Edits to an antibody Fv directed at a PC4 domain protein

The target is a transcriptional coactivator p15 (PC4) C-terminal domain-containing protein from Alphaproteobacteria: MSNSDTDTIVATIPKNATEELRVTLTSYNGHPLVDLRLFTEYRSTGEIGPTRKGLTVSVALLPQIIAGLQDAEAEARQRGLL

The starting binder is an antibody Fv: VH: EVQLVQSGAEVKKPGESLKISCKGSGYTFEDSEIGWVRQMPGKGLEWMGIIDLEFGIIRYSPSFQGQVTISADKSITTAYLQWSSLKASDTAMYYCARIEKGFTSSPADLWGQGTLVTVSS VL: DIVMTQTPLSSPVTLGQPASISCRSSQSVADSDGDKDFSWLQQRPGQPPRLLIYEASNRASGVPDRFSGSGAGTDFTLKISRVEAEDVGVYYCMQEYYYWDTFGGGTKVEIK

Backbone model:
Amino acid sequence: MSNSDTDTIVATIPKNATEELRVTLTSYNGHPLVDLRLFTEYRSTGEIGPTRKGLTVSVALLPQIIAGLQDAEAEARQRGLL
Amino acid sequence: EVQLVQSGAEVKKPGESLKISCKGSGYTFEDSEIGWVRQMPGKGLEWMGIIDLEFGIIRYSPSFQGQVTISADKSITTAYLQWSSLKASDTAMYYCARIEKGFTSSPADLWGQGTLVTVSS
Amino acid sequence: DIVMTQTPLSSPVTLGQPASISCRSSQSVADSDGDKDFSWLQQRPGQPPRLLIYEASNRASGVPDRFSGSGAGTDFTLKISRVEAEDVGVYYCMQEYYYWDTFGGGTKVEIK
């Protein structure tokens, strides 16, 4: 029933030789959304396509998610993992 | 009780429309996805499409894109599968299944009892 | 496209004897994080499918311990250590990494 407006890939992060994480700004039913999703190459076609591994959240949650990721980075640096 | 209950069997003629339902109960409906699976007589399982119940995002298998319509009404915890014009080749058992959401494995962990659709001239 | 190939197509088994079912995907269904996006379903005659094994080796709730799953990458196996009459049915492998091409063709387990 609802339509996506414009999908904008805002980041593409290589994960390994065959996978990449895409961060996509989109919308559905007028709700602004961010999708974090693994994409992989399909050997039969050579094309990169989405996998079922991902999460869609409201754009309104981004500040909290960013803060959480910044805290994780700080903890990782303190432990010497970065 | 956690369950998916599907609408009853249908006998239809080619060209008729049909909408079948899948009602979830006993769990938070919008925290999951509902997928539709076709099983033709004597054949295996085919994934038709999936609806995300939180946002209503629908993904169709390429073989079924444009052939059916998937929808949901969260207010009554019900997902739907719909044909605008049935064909005899649509004769099959149709299942709905709940798919867990998340970054990890997403099994189809709960299945409806099935809806038999018979389309005959 | 991903091809999910199950063998054998039919497995007639004497009651109390083991059964082994294999599933192979044409492309890995668990490439990077050790997650195994792979399940086994059981469909008894006249019944809907039922989740049997998830994450390749974890038994779903209420599944007897005579069922075990193993495998990684492209090769997965379901074993029934001692087949009982209630185990008759069709077993499907199911990958959960790619959106489509989800199911193997099925393996019919029957009592001979």
């Amino acid at each position: 029933m609802s339509n996506s407006d414009t999908d904008t890939i805002v980041a593409t992060i290589p994960k390994n030789a065959t996978e990449e994480l895409r961060v996509t700004l989109t919308s559905y039913n007028g709700h602004p959304l961010v999708d974090l999703r693994l994409f992989t190459e399909y050997r039969s076609t050579g094309e990169i396509g989405p996998t079922r591994k991902g999460l869609t959240v409201s754009v309104a949650l981004l500040p909290q998610i960013i803060a959480g990721l910044q805290d994780a980075e700080a903890e990782a640096r303190q432990r010497g993992l970065l | 009780e956690v369950q998916l209950v599907q609408s009853g069997a249908e006998v239809k003629k080619p060209g008729e429309s049909l909408k079948i339902s899948c009602k979830g109960s006993g769990y938070t409906f919008e925290d999951s996805e509902i997928g539709w699976v076709r099983q033709m007589p004597g054949k295996g399982l085919e994934w038709m499409g999936i609806i995300d119940l939180e946002f209503g995002i629908i993904r169709y298998s390429p073989s079924f894109q444009g052939q059916v319509t998937i929808s949901a009404d969260k207010s009554i915890t019900t997902a739907y599968l719909q044909w605008s014009s049935l064909k005899a080749s649509d004769t099959a058992m149709y299942y709905c299944a709940r798919i867990e959401k998340g970054f990890t494995s997403s099994p189809a962990d709960l299945w409806g009892q099935g809806t038999l659709v018979t389309v005959s001239s | 496209d991903i091809v999910m190939t199950q063998t054998p197509l039919s497995s007639p088994v004497t009651l109390g004897q083991p059964a082994s079912i294999s599933c192979r995907s044409s492309q890995s269904v668990a490439d990077s994080d050790g997650d195994k996006d792979f399940s086994w379903l059981q469909q008894r005659p006249g019944q809907p499918p039922r989740l049997l094994i998830y994450e390749a080796s974890n038994r779903a709730s209420g599944v007897p311990d005579r069922f075990s799953g193993s495998g990684a990458g492209t090769d997965f196996t379901l074993k029934i250590s001692r087949v009982e009459a209630e185990d008759v049915g069709v077993y499907y492998c199911m990958q959960e990494y790619y959106y489509w091409d989800t199911f193997g063709g099925g393996t019919k387990v029957e009592i001979k």

Binder residues are marked HC (heavy chain) or LC (light chain), and unmarked residues belong to the target. Numbering runs sequentially along each chain and follows no antibody scheme. The structures and binding effects described here, however plausible, are computed and have not been measured.

The site spans several target strands and their adjoining loops. In the starting model, CDR-H2 rests on Y28, L33, T56 and V57, while CDR-H3 meets the stretch from R52 to L55. CDR-L3 covers T40, Y42 and P50 through K53, and CDR-L1 supplies mostly polar contacts. Each candidate is built on, and compared with, the incumbent, the best design so far.

The HC S105T form of the binder is predicted to grip the target about as tightly as the starting design. Serine at this CDR-H3 position only grazes K53, whereas threonine, with its extra methyl group, rests against R52 and K53. LC D37 loses its close fit against K53, which may offset the gain. The incumbent stays.

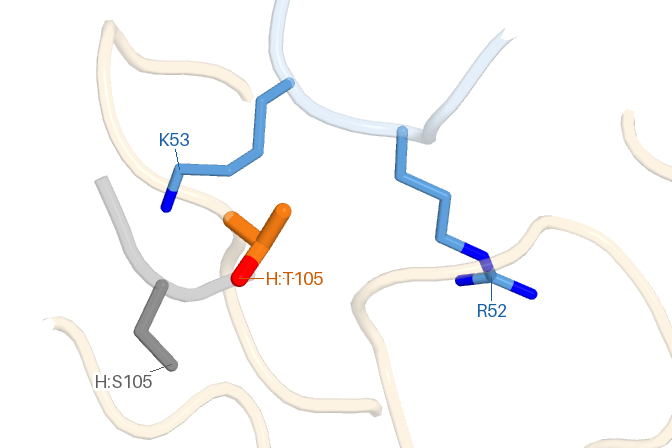
HC S105T beside target R52 and K53, with the old side chain in gray, the new one in orange and target residues in blue. Only one of the repeated predictions is pictured each time, with dashes for its possible hydrogen bonds; the discussion ignores those that don't recur across predictions.

What LC Y99E produces is essentially unaltered predicted binding. The CDR-L3 tyrosine hydrogen-bonds to R37 and lies across P50, T51 and R52. Glutamate keeps P50 and makes a backbone hydrogen bond with Y42, and HC R59 no longer sits near the like-charged R37. An acid may suit this basic neighborhood well enough to repay the lost ring. The edit is not kept.

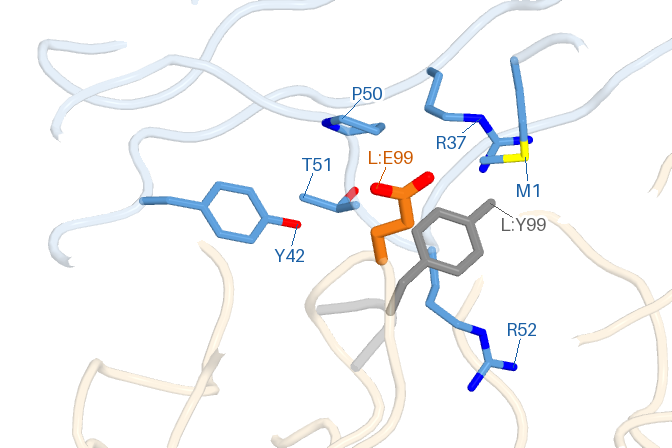
LC Y99E with target R37, Y42, P50, T51 and R52.

Under HC F55W/F103E with LC S32W, the interface is expected to become weaker. HC W55 keeps the CDR-H2 contacts with L33, T56 and V57, adding S58 and a hydrogen bond to the T56 backbone. HC E103, however, gives up the phenylalanine's hold on K53, G54 and L55. In CDR-L1, LC W32 trades a hydrogen bond with E19 for contact with K15, and the salt bridges from LC D33 to K15 and LC D35 to K53 disappear. Replacing a nonpolar ring with a charge is a plausible cause, but no edit is isolated.

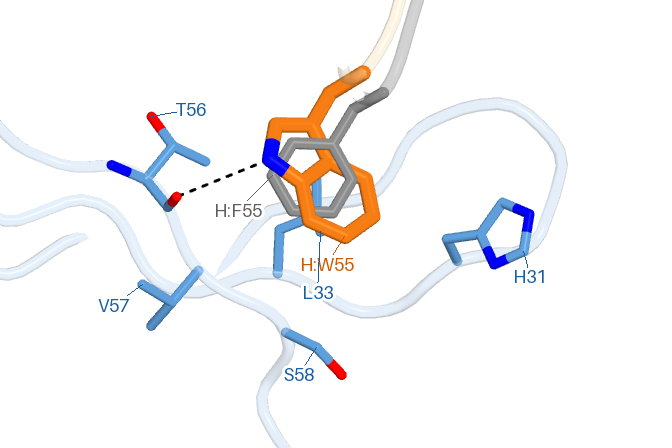
HC F55W with target H31, L33, T56, V57 and S58.

The HC S32Y form is modelled as gripping the target more tightly, and it becomes the incumbent. Neither residue at this CDR-H1 position makes lasting contact with the target, so the effect appears indirect. HC G102 gains a backbone-to-backbone hydrogen bond with G54, HC F103 reaches L21, and contact with T56 passes from HC F55 to HC I57. The larger ring may help position CDR-H3.

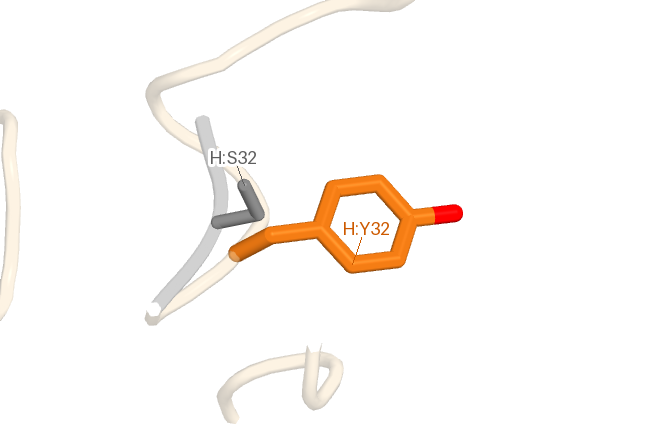
HC S32Y, with no target residue near enough to be drawn.

What LC Y97N produces is much weaker predicted binding. This CDR-L3 tyrosine hydrogen-bonds to E19, nestles against T40, T51 and K53, and pairs its backbone with that of R52. The asparagine variant cannot be placed reliably on the target, so its contacts are unknown. A short amide probably cannot span the surface that the ring and hydroxyl cover.

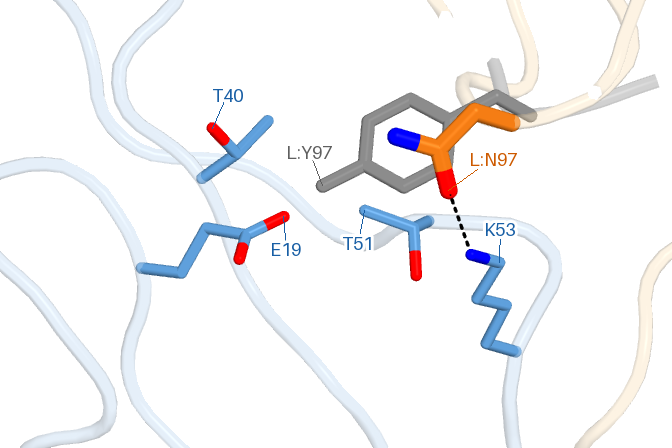
LC Y97N with target E19, T40, T51 and K53.

Under HC I58T/S105G/S106G, the modelled interface becomes neither clearly stronger nor weaker. In CDR-H2, HC I58 has a backbone hydrogen bond with Y28, and threonine bonds to both N3 and Y28. The glycines remove little from CDR-H3, since HC S105 only brushes K53 and HC S106 has no persistent contact in the incumbent. LC T102 loses its hydrogen bond to R52. These small changes may balance, and the incumbent stands.

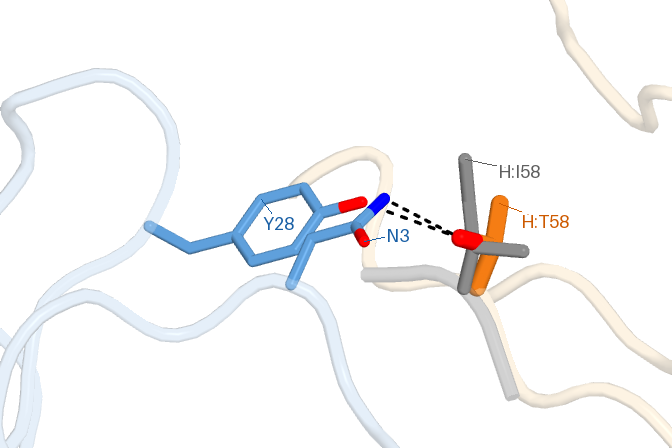
HC I58T with target N3 and Y28.

The HC G102L form is predicted to hold the target less tightly. Glycine pairs its backbone with G54, whereas leucine finds no stable partner. Neighboring HC F103 also loses L21 and L36, although HC T104 gains a backbone hydrogen bond with K53. CDR-H3 probably needs glycine's small size or flexibility to lie against the target strand.

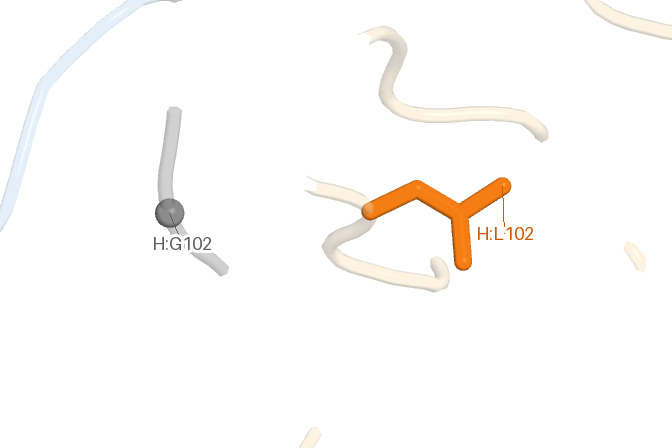
HC G102L, with the old binder laid onto the new pose and no target residue near enough to be drawn.

What LC F38L/E96D/Y99E produces is about the same computed binding, and the edits are dropped. LC position 38, in CDR-L1, stays clear of the target, and either acid at LC position 96, in CDR-L3, merely skims R52. LC E99 again gives up R37, T51 and R52 while keeping P50 and bonding to Y42. LC D101 gains a salt bridge with R52, possibly compensating for this and for lost heavy-chain contacts with L21 and T56.

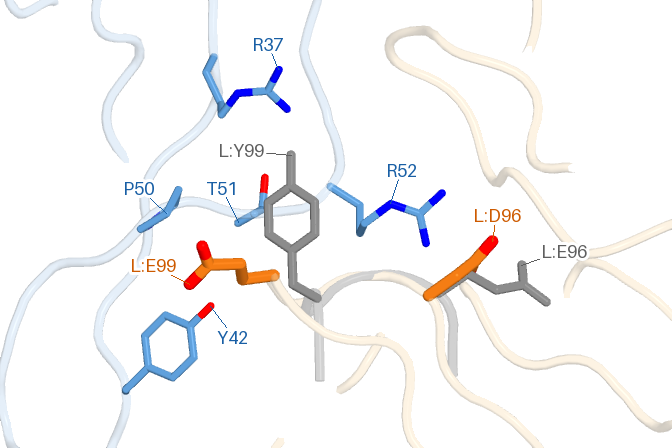
LC E96D/Y99E with target R37, Y42, P50, T51 and R52.

Under LC F38L/Y98F/Y99E, the predicted strength of the interface hardly moves, so the incumbent remains. LC L38 is again out of contact, and LC E99 retains only P50 and a backbone hydrogen bond with R52. LC F98 reproduces the tyrosine's contacts with T40, Y42 and R52, which suggests that the hydroxyl at this CDR-L3 position is dispensable.

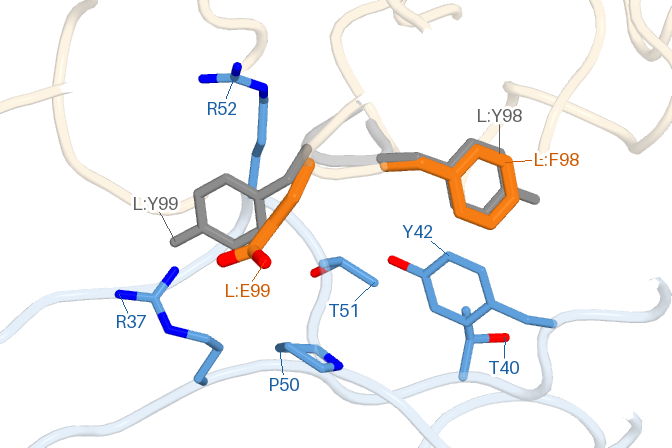
LC Y98F/Y99E with target R37, T40, Y42, P50, T51 and R52.

The LC Y97H/Y99D/T102E form is expected to grip the target less tightly. LC H97 keeps the R52 backbone pairing and contact with K53 but loses E19, T40 and T51. LC D99 exchanges all the tyrosine's contacts for a backbone hydrogen bond with Y42, and LC E102 drops the threonine's bond to R52. Every edit thins the CDR-L3 interface, so the loss cannot be assigned to one.

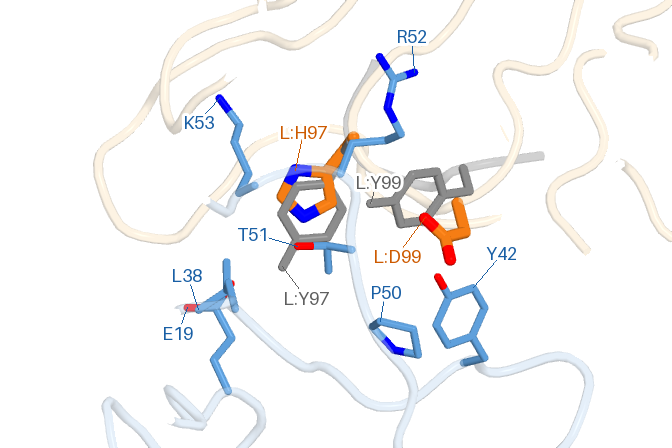
LC Y97H/Y99D with target E19, Y42, P50, T51, R52 and K53.

What LC S32L produces is little change in predicted binding, and it is not adopted. Serine hydrogen-bonds to N16 and E19, while leucine, which has no polar side-chain group, just brushes E19. Those bonds apparently contribute little, perhaps because water can replace them.

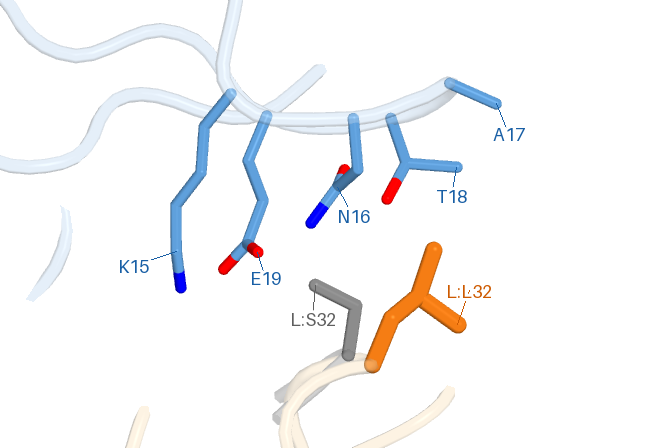
LC S32L with target K15, N16, A17, T18 and E19.

Under LC Y99R, the computed interface becomes weaker. Arginine keeps P50 and makes a backbone hydrogen bond with Y42, giving up R37, T51 and R52. Despite some new contacts elsewhere with R52 and K53, HC G102 loses its pairing with G54 and HC I57 leaves T56. Glutamate makes similar local contacts without a penalty, so positive charge near R37 and R52 is the likely problem.

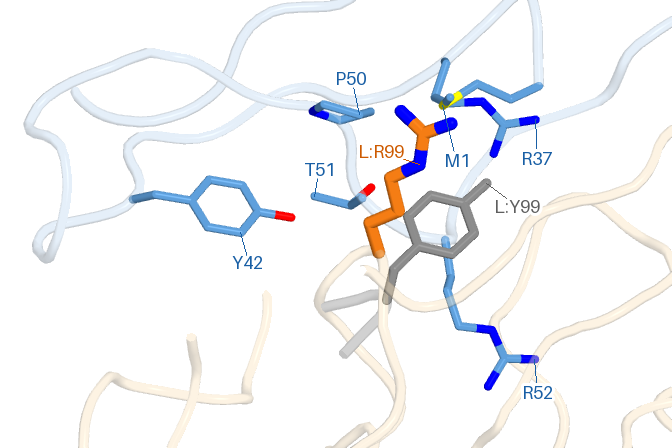
LC Y99R with target R37, Y42, P50, T51 and R52.

The form carrying HC I58T with LC Y98F/Y99R is predicted to grip less tightly. HC T58 keeps the backbone bond with Y28, and LC F98 stays against T40 and Y42 but loses its bond with R52. LC R99 touches M1, P50 and Y42, again leaving R37, T51 and R52. The arginine is the main suspect, because it is unfavorable on its own.

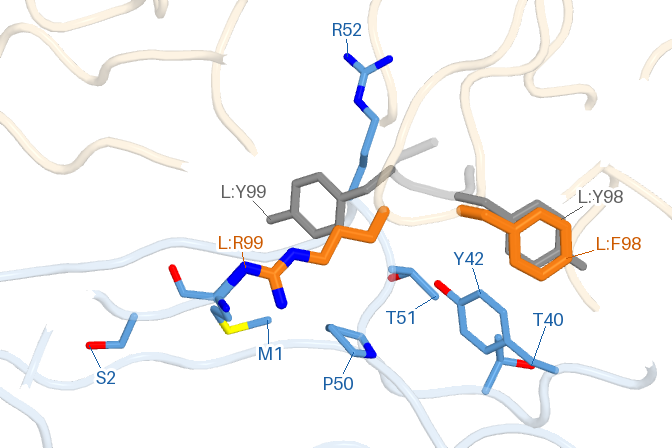
LC Y98F/Y99R with target M1, T40, Y42, P50, T51 and R52.

What HC R59V produces is roughly unchanged modelled binding. Valine removes the CDR-H2 positive charge beside R37 and leans on M1, while LC Y97 gains contact with L38. Relieving the repulsion might be expected to help, and the contacts do not explain why it does not. The incumbent is retained.

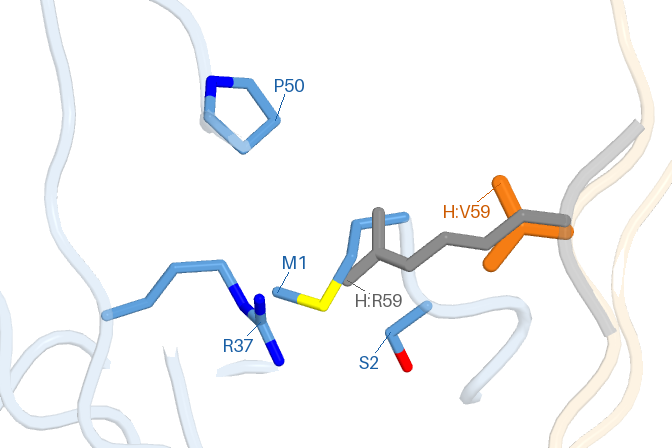
HC R59V with target M1, S2, R37 and P50.

Under HC I57V with LC Q27E/Y97K, the interface is predicted to weaken. The shorter HC V57 keeps Y28 but loses L33 and T56. In CDR-L1, LC E27 retains only a hydrogen bond to the R43 backbone, where glutamine also bonds to E41 and lies along R43. LC K97 forms a salt bridge with E19 and keeps T40 and the R52 pairing, but loses T51 and K53. The new charge pair seems not to repay the lost surface contact, though the edits are not separated.

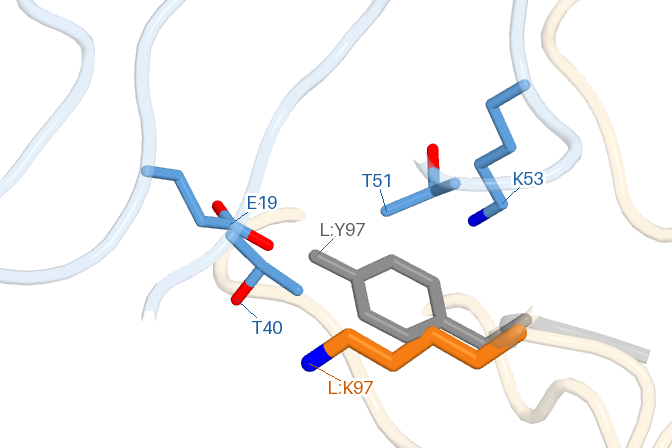
LC Y97K with target E19, T40, T51 and K53.

The form carrying HC I99L with LC E96D/Y98F is computed to grip the target more tightly, and it becomes the incumbent. In CDR-H3, HC L99 settles against R52, which isoleucine only grazes. LC D96 replaces a glancing contact with R52 by a salt bridge and a backbone hydrogen bond with K53. LC F98 keeps T40 and Y42, though it and LC Y99 lose backbone bonds with R52. HC E33 gains a salt bridge with R52, while LC D35 loses its own with K53. Better engagement of this basic loop probably explains the gain. Both LC edits appear earlier in neutral combinations, but HC I99L is never tested alone, so the credit belongs to the set.

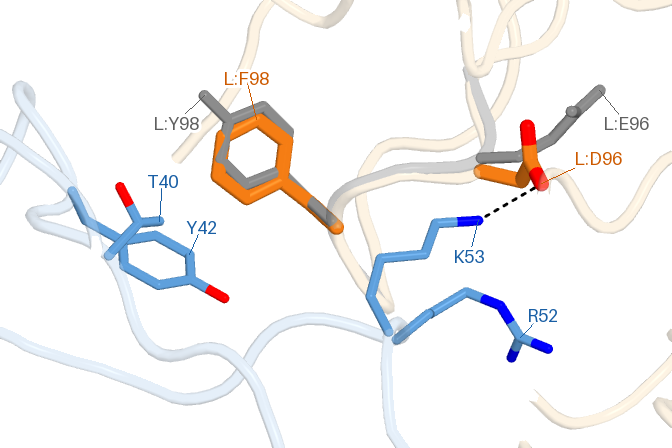
LC E96D/Y98F with target T40, Y42, R52 and K53.

The best design overall carries HC S32Y/I99L and LC E96D/Y98F. Its predicted binding is far better than that of the starting design, and its interface is modelled with moderate confidence. Its sequence is: VH: EVQLVQSGAEVKKPGESLKISCKGSGYTFEDYEIGWVRQMPGKGLEWMGIIDLEFGIIRYSPSFQGQVTISADKSITTAYLQWSSLKASDTAMYYCARLEKGFTSSPADLWGQGTLVTVSS VL: DIVMTQTPLSSPVTLGQPASISCRSSQSVADSDGDKDFSWLQQRPGQPPRLLIYEASNRASGVPDRFSGSGAGTDFTLKISRVEAEDVGVYYCMQDYFYWDTFGGGTKVEIK

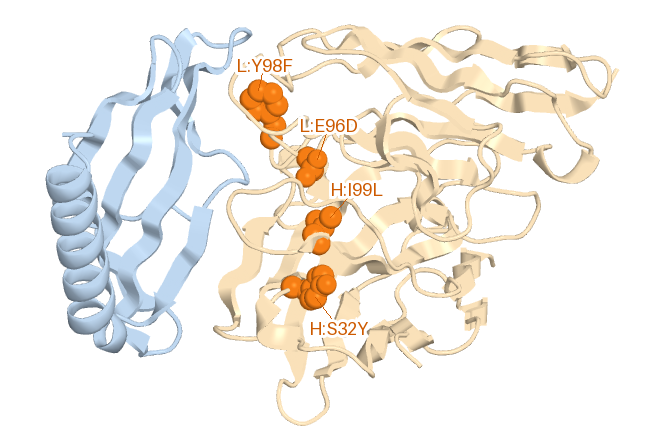
The final complex, with the target in pale blue, the binder in pale orange and side chains that differ from the start as orange spheres.

The predictions favor a binder that encloses the target's basic R52 and K53, with acids at HC 33, LC 37 and LC 96 and leucine at HC 99. They favor tyrosine at LC 97, where every candidate with a replacement fares worse, and an aromatic ring fits LC 98 with or without a hydroxyl. Along the target strands, they favor glycine at HC 102 for backbone pairing with G54, and tyrosine at HC 32, apparently as indirect support. Phenylalanine at HC 103 and nonpolar side chains at HC 55 and HC 57 cover the adjoining hydrophobic surface, although these positions are tested only in combination.

LC 32, HC 59 and HC 105 tolerate the replacements tried, and LC 99 accepts tyrosine or glutamate. The predictions disfavor arginine at LC 99, bulk at HC 102 and, most strongly, a small polar side chain such as asparagine at LC 97. Less certainly, they also disfavor an acid at HC 103.